The binder covers a mixed surface on a DUF7716 domain-containing protein from Burkholderiales, where helices, strands and loops present nonpolar side chains among many acidic groups and a few arginines. It is a 93-residue helical minibinder that meets this surface mainly with helices 2 and 4.

Target sequence: MNSLTVNSYYKIDDLIEIVKNKEDRDSIYMVYVPDGTDDLSVGMQVYVGDVPDFDEDDNEVFPDFVGNNGLEVGYRRDQFQDVIDLAYRQKPTVSIDEVVECLNHYAEYDDFLDLS

Starting binder: GVEEVRALLAREIALMEELERLVPILLAMPPEERAGLKAIIMAIQREYDAVKVERLEITMHLTEEQKARTGYTEEVKAKLDKAYLKVDSALLQ

The two are predicted to dock like this:
């Protein structure tokens, strides 16, 4: 079942649940965060939007909504999915707080947090 | 170890090269005829993602010295990341 609506805001907690349950896999999307976000936090709003187009000079052209609403790139769908999947594989009882910690760790170090 | 990560990375690169080969073929097709090739591309992306998850799972247990020897440099990362995004962009066409 695909329950993800692209071009929508989500509370990060609800989005993690959708991705954990693999209810996003038929959608092509990018996760955007408010401009100036340092770390994600539980309960935070993020925007699930379209991936950028590429212009003739091979530059990313983001959806107008992104620039118009104070958003910046957070995660590609594959990055977001991989971190969440590996978190639950490591620790089936992993908390939302811990999943958010894994996402932040990945963003900083391009590496996965060992939850063991 | 390091050798296993290097092998998985080589597999990721090979899968991404195949995806990059298929994108111009997809875009040359009439839009109404693309569904079959899109499904093939997405299946290859799923294999790429599975290989990447396996690599990440091994990498998280390596030392910084070992990670430096895997071949997963900032240049390789940037190329794979951009290529993945270009594939997703093409799939929306």
């Amino acid at each position: 079942m695909n329950s993800l609506t692209v071009n929508s805001y989500y509370k990060i907690d609800d989005l993690i649940e959708i991705v954990k349950n693999k209810e996003d896999r038929d959608s092509i999307y990018m996760v955007y965060v408010p401009d100036g976000t340092d770390d994600l936090s539980v309960g935070m709003q993020v925007y699930v939007g379209d991936v950028p187009d590429f212009d003739e000079d091979d530059n990313e052209v983001f959806p107008d909504f992104v620039g118009n609403n104070g958003l910046e790139v957070g995660y590609r769908r594959d990055q977001f999915q991989d971190v969440i999947d590996l978190a639950y594989r490591q620790k089936p009882t992993v908390s939302i707080d811990e999943v958010v910690e894994c996402l932040n760790h990945y963003a900083e170090y391009d590496d996965f947090l060992d939850l063991s | 170890g390091v050798e296993e990560v290097r092998a998985l990375l080589a597999r990721e690169i090979a899968l991404m090269e195949e995806l990059e080969r298929l994108v111009p073929i997809l875009l040359a097709m009439p839009p109404e005829e693309r569904a079959g090739l899109k499904a093939i591309i997405m299946a290859i992306q799923r294999e790429y993602d599975a290989v990447k998850v396996e690599r990440l799972e091994i990498t998280m247990h390596l030392t910084e010295e070992q990670k430096a020897r895997t071949g997963y440099t900032e240049e390789v990362k940037a190329k794979l990341d951009k290529a993945y995004l270009k594939v997703d962009s093409a799939l929306l066409q």

Every structure and outcome here is a computed estimate, and none has been measured. Each trial mutates the template, meaning the best design so far, and is compared with it.

## Trial 1: positions 52 and 89

Q: Binder K52 forms salt bridges with target D78 and D82, while binder S89 hydrogen-bonds to the backbone of target P52 and rests against F54. What do K52→R and S89→N do?

A: The design comes out ahead in the prediction and becomes the template. R52 keeps the salt bridges and adds a hydrogen bond to target Y106. N89 keeps the backbone bond and adds one to target D53. Either new bond could explain the gain.

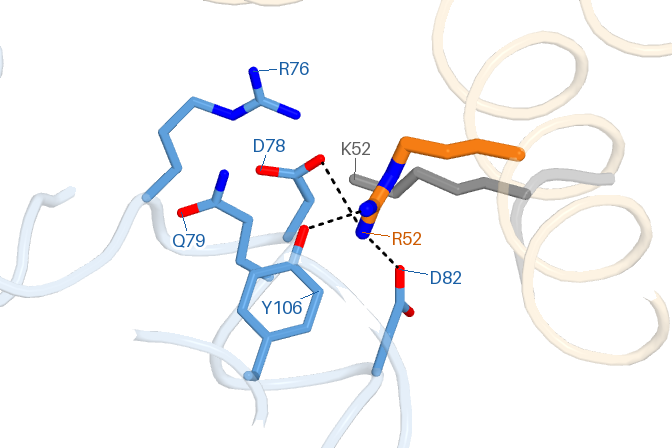
K52→R near target D78, D82 and Y106, with the old side chain gray, the new one orange and target residues blue. Dashes in these pictures mark polar contacts in a single prediction; a bond that most other predictions lack is treated as absent in the text.

## Trial 2: the end of helix 4

Q: Binder N89 bonds to target P52 and D53, and binder L91 and L92 lie against target I28. How do N89→E, L91→I and L92→E fare?

A: They come out behind in the prediction. I91 still touches target I28, but E89 loses its hydrogen bonds. Both glutamates sit near target D53, and E92 also nears D50, so repulsion probably outweighs E92's new bond to the target V51 backbone.

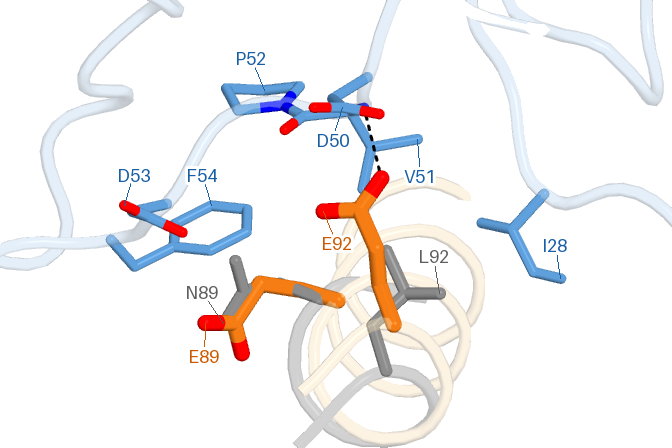
N89→E and L92→E near target I28, D50 and D53.

## Trial 3: positions 52 and 92

Q: Binder R52 engages target D78, D82 and Y106, and binder L92 touches target I28. What follows from R52→N and L92→F?

A: The prediction puts this pair behind. N52 only grazes target D82, and F92 leaves target I28 for D50. Asparagine seems too short, and lacks the charge, to replace arginine, though the displaced nonpolar contact may also matter.

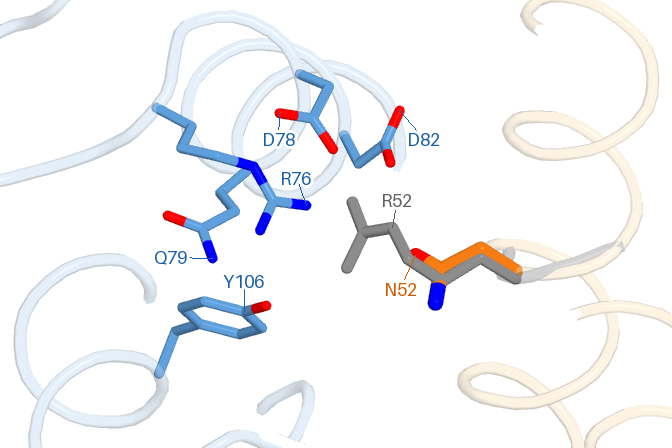
R52→N near target D78, D82 and Y106.

## Trial 4: positions 88 and 89

Q: Binder D88 pairs with target R77 and touches I28 and V51, next to binder N89 at target P52 and D53. What happens with D88→E and N89→Q?

A: The design comes out level in the prediction, so the template stays. E88 keeps the salt bridge and Q89 the bond to the target P52 backbone, which probably makes the extra length tolerable. Binder Q45 loses its hydrogen bond to target R77.

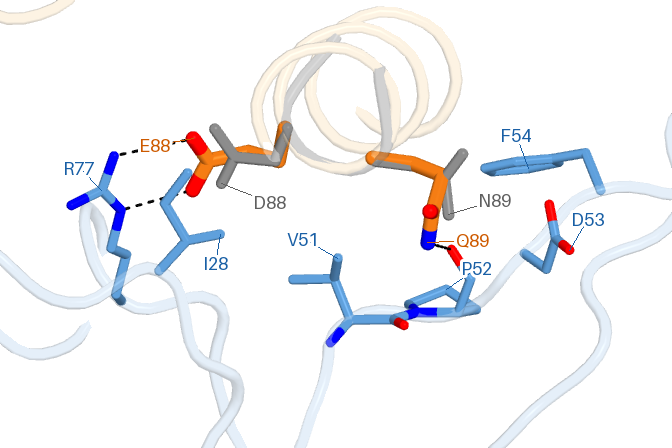
D88→E and N89→Q near target P52, D53 and R77.

## Trial 5: positions 57 and 86

Q: Binder E57 pairs with target R89 and touches L86 and F112; binder K86 pairs with target D58 and touches F54. What is the effect of E57→L and K86→M?

A: There is no real change in the prediction. Both salt bridges go, but L57 lies against target L86 and R89, and M86 against target F54. Nonpolar contact may compensate for the lost charges.

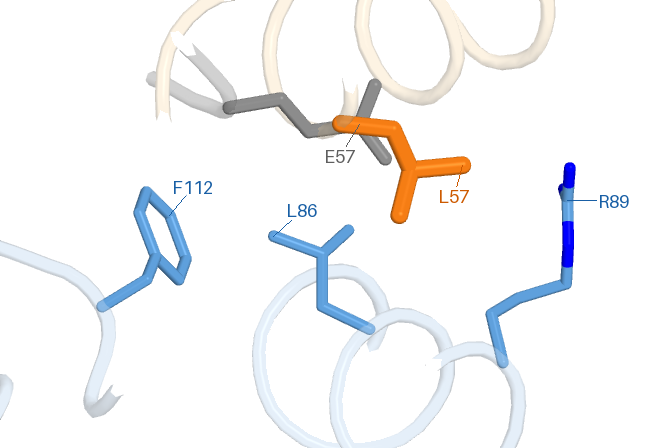
E57→L near target L86, R89 and F112.

## Trial 6: positions 39, 62 and 83

Q: Binder A39 in helix 2, L62 in a loop and A83 in helix 4 make no lasting contact with the target. What comes of A39→E, L62→F and A83→G?

A: Together they come out ahead in the prediction, and all are carried into the new template. The new residues also stay clear of the target, and binder D81 now lies near the like-charged target E60. The contacts do not explain the gain.

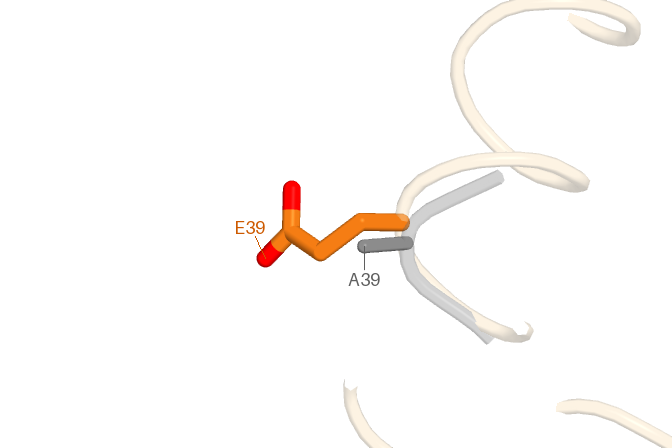
A39→E, with no target residue close enough to draw.

## Trial 7: positions 88 and 89

Q: Binder D88 pairs with target R77, and binder N89 meets target P52, D53 and F54. How does D88→E fare alongside N89→R?

A: The result is level in the prediction. E88 holds the salt bridge, and R89 bonds to the backbone of target V51 and P52. Like serine, asparagine and glutamine, arginine can donate a hydrogen bond, which may be what this position needs.

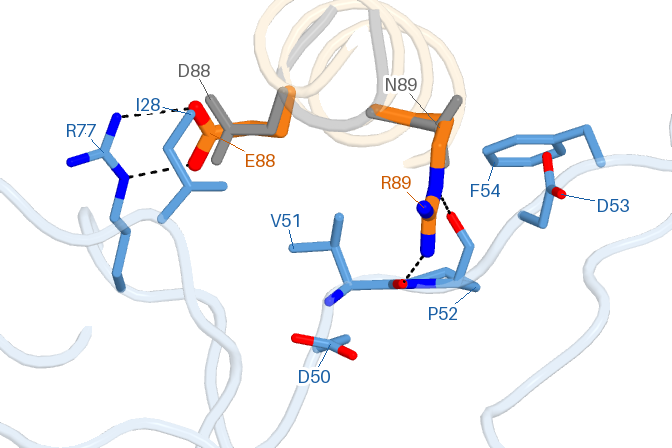
D88→E and N89→R near target V51, P52 and R77.

## Trial 8: positions 52, 85 and 91

Q: Binder R52 engages target D78, D82 and Y106; binder L85 nestles among target M30, V51, P52, F54 and R76; binder L91 touches target I28. What do R52→K, L85→P and L91→I do?

A: The prediction has them about even with the template. K52 keeps the salt bridges without the bond to target Y106, and I91 stays on target I28. P85 still touches target M30, V51 and P52. Proline usually strains a helix, and the contacts do not fully explain its tolerance here.

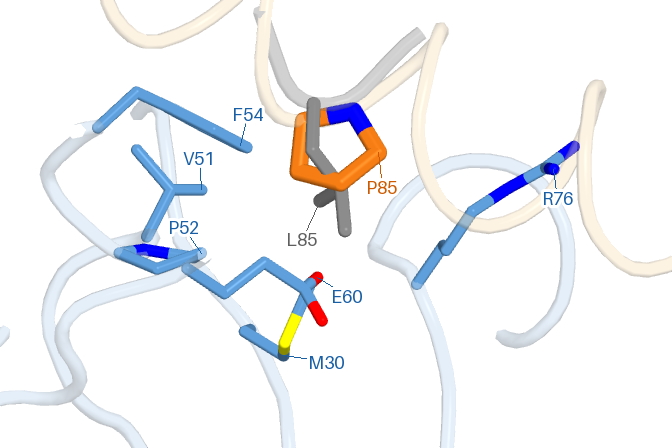
L85→P near target M30, V51, P52 and F54.

## Trial 9: positions 49, 56 and 89

Q: Binder D49 lies near the like-charged target D78 and D82, binder L56 touches target F112, and binder N89 bonds to target P52 and D53. What about D49→E, L56→V and N89→L?

A: This design comes out far behind in the prediction. E49 makes no lasting contact, and V56 still touches target F112. L89 rests on target V51 and D53 but cannot form side-chain hydrogen bonds. That is a plausible cost, although the helix 2 mutations may share in it.

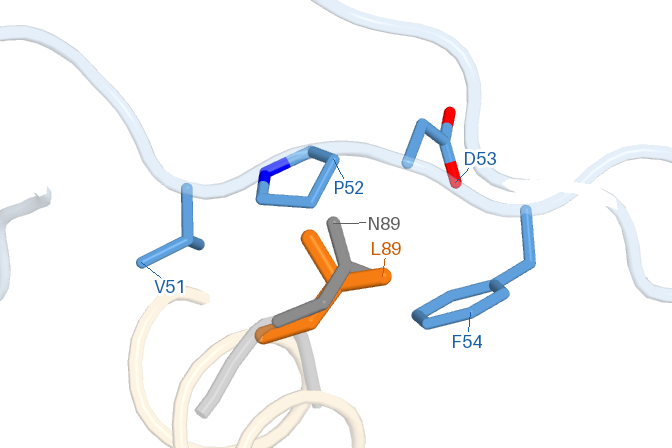
N89→L near target V51, P52 and D53.

## Trial 10: positions 72 and 81

Q: Binder Y72, in a loop, hydrogen-bonds to target D110, and binder D81 pairs with target R76. Where do Y72→V and D81→E leave the design?

A: It comes out level in the prediction. V72 loses touch with the target, while E81 keeps the salt bridge and lies along target R76. The tyrosine's bond appears dispensable, at least in this combination.

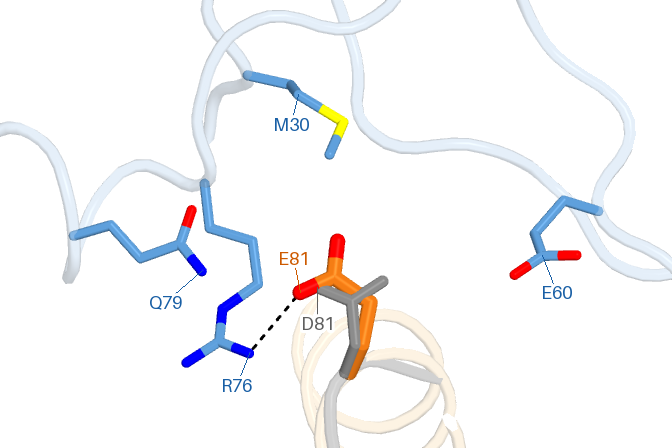
D81→E near target E60 and R76.

## Trial 11: positions 81 and 88

Q: Binder D81 and D88 form salt bridges with target R76 and R77, respectively. What happens with D81→Q and D88→F?

A: In the prediction, the pair comes out behind. Q81 hydrogen-bonds to target R76, and F88 lies against target I28, V51 and R77. Neither is charged, so the arginines probably miss their acidic partners, though the two effects cannot be separated.

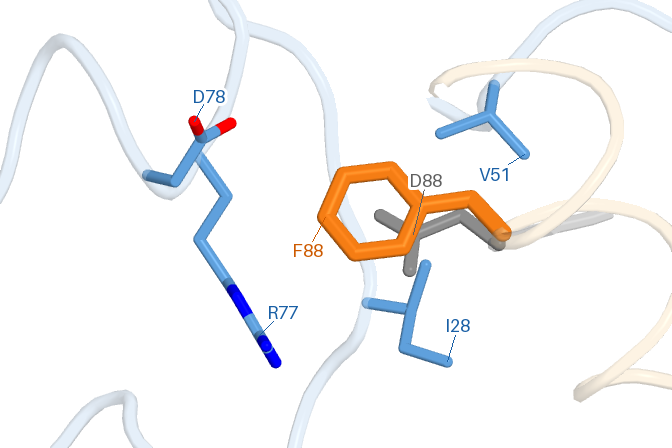
D88→F near target I28, V51 and R77.

## Trial 12: positions 4, 49 and 88

Q: Binder E4 in helix 1 is clear of the target, binder D49 lies near target D78 and D82, and binder D88 pairs with target R77. How do E4→R, D49→N and D88→E fare?

A: They leave the prediction about where it was. R4 stays clear, N49 only brushes target D78, and E88 keeps the salt bridge. Removing the like charge at binder position 49 brings no evident benefit, so that repulsion may be mild.

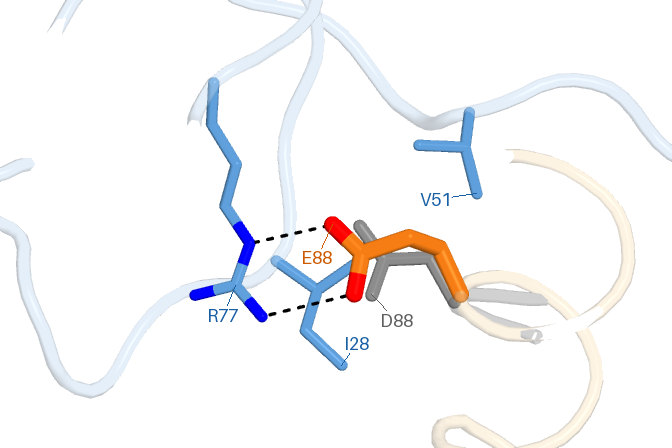
D88→E near target I28, V51 and R77.

## Trial 13: positions 67 and 84

Q: Binder K67 in helix 3 pairs with target D111, and binder Y84 lies against target R76 and D78. What do K67→Q and Y84→F do?

A: The design comes out even in the prediction. Q67 hydrogen-bonds to target D111, and F84 touches target R76, R77 and D78. A neutral donor seems adequate at 67, and the ring seems to matter more than the hydroxyl at 84.

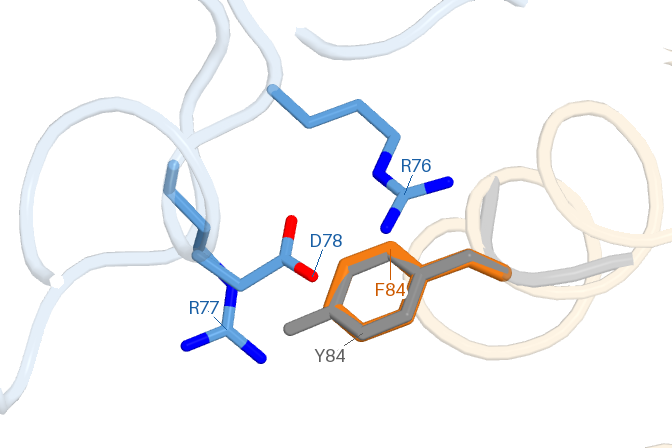
Y84→F near target R76, R77 and D78.

## Trial 14: positions 49 and 56

Q: Binder D49 sits near target D78 and D82, and binder L56 touches target F112. What follows from D49→Y and L56→M?

A: The prediction places this design far behind. Y49 touches target Q81 and bonds to D82, and M56 reaches target Y106 as well as F112. As in trial 9, which also changes both positions, binder R52, E57 and Y72 lose contacts. A longer residue at 49 or replacing L56 may unsettle helix 2, but similar losses occur in level trials, so the cause is uncertain.

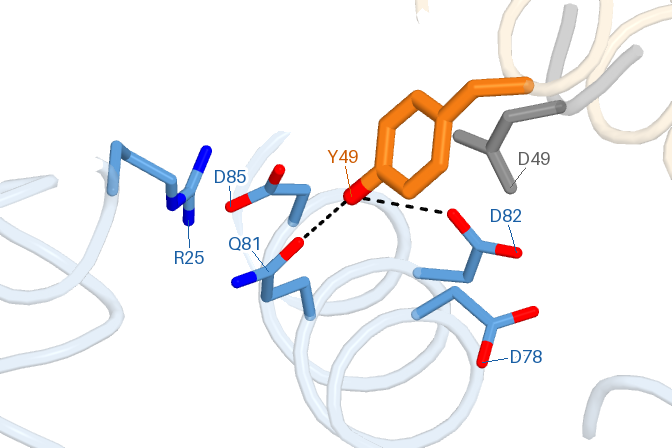
D49→Y near target D78, Q81 and D82.

## Trial 15: positions 49 and 88

Q: Binder D49 neighbors target D78 and D82, and binder D88 pairs with target R77. What do D49→N and D88→E do by themselves?

A: They come out level in the prediction. N49 again just brushes target D78, and E88 keeps its salt bridge. The match with trial 12 suggests that E4→R contributes little there.

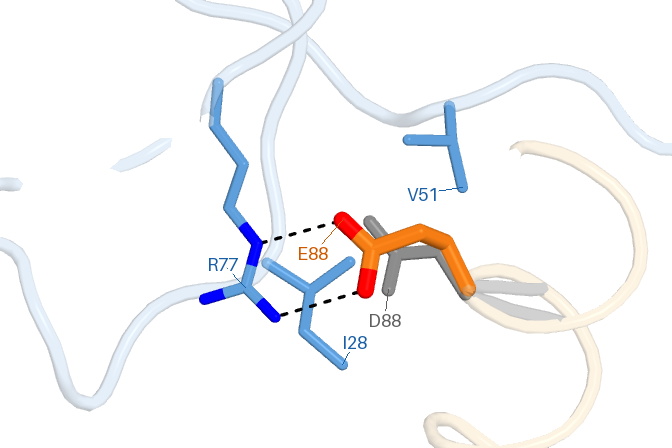
D88→E beside target I28, V51 and R77.

## Trial 16: positions 81, 84 and 91

Q: Binder D81 pairs with target R76, binder Y84 covers target R76 and D78, and binder L91 touches target I28. What comes of D81→Y, Y84→D and L91→M?

A: The combination comes out behind in the prediction. Y81 rests on target R76, and D84 takes over the salt bridge but sits near the like-charged target D78. M91 hardly reaches target I28. Moving the acid probably fails to make up for repulsion and lost packing.

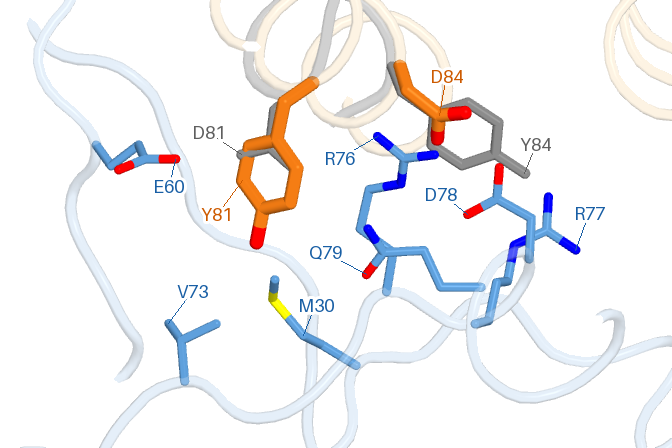
D81→Y and Y84→D near target R76, R77 and D78.

## Trial 17: positions 27 and 35

Q: Binder L27 in helix 1 and A35 in helix 2 have no lasting target contact. What is the effect of L27→K and A35→E?

A: The prediction is essentially unchanged. Both new residues remain off the interface, which probably explains it, although binder K82 loses its salt bridge to target D58.

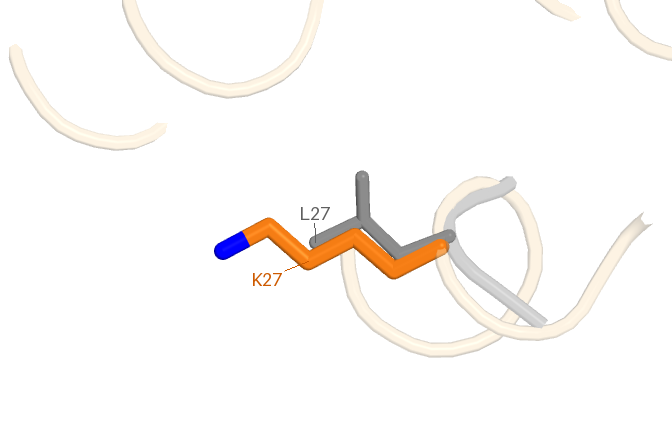
L27→K, with no target residue close enough to draw.

## Trial 18: positions 52, 57 and 67

Q: Binder R52 forms salt bridges with target D78 and D82, binder E57 with target R89, and binder K67 with target D111. How do R52→T, E57→N and K67→I fare?

A: They come out far behind in the prediction. T52 and I67 only graze target D82 and D111, and N57 touches just target L86. Earlier trials tolerate neutral residues at 57 and 67, which points toward position 52, although the losses may add up.

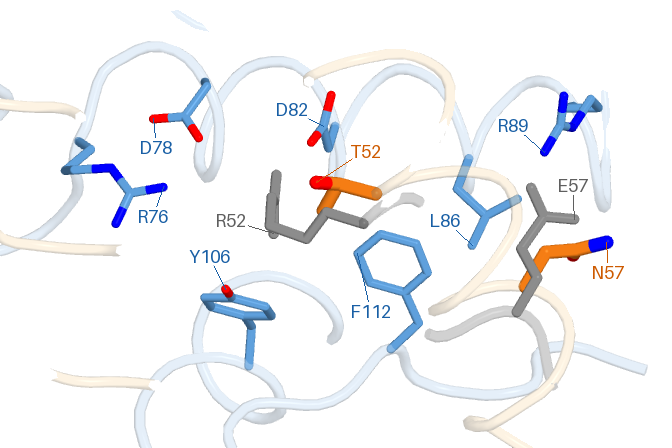
R52→T and E57→N near target D78, D82, L86 and R89.

## What this target wants

The best design is the template from trial 6, carrying A39→E, K52→R, L62→F, A83→G and S89→N. It comes out far ahead of the start in the prediction, with a confidently modelled interface.

Final binder: GVEEVRALLAREIALMEELERLVPILLAMPPEERAGLKEIIMAIQREYDAVRVERLEITMHFTEEQKARTGYTEEVKAKLDKGYLKVDNALLQ

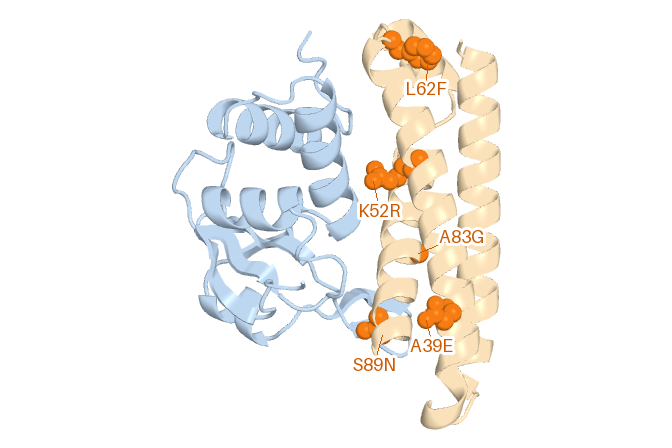
The final complex, with the target pale blue, the binder pale orange and side chains that differ from the start as orange spheres.

The predictions favor a long, positive side chain at binder 52, facing target D78 and D82, and acids at binder 81 and 88, facing target R76 and R77. At binder 89 they favor a hydrogen-bond donor for the target P52 backbone. Around these sit an aromatic ring at binder 84 and nonpolar residues at 56, 85, 91 and 92, covering target F112, V51 and I28. Binder 57, 67, 72 and 86 appear more forgiving.

The predictions argue against short neutral residues at binder 52, leucine at 89, acids at 84, 89 or 92 near the target's aspartates, removing the acids at 81 and 88, and lengthening 49 while replacing L56. Because every trial combines mutations, each preference remains an inference.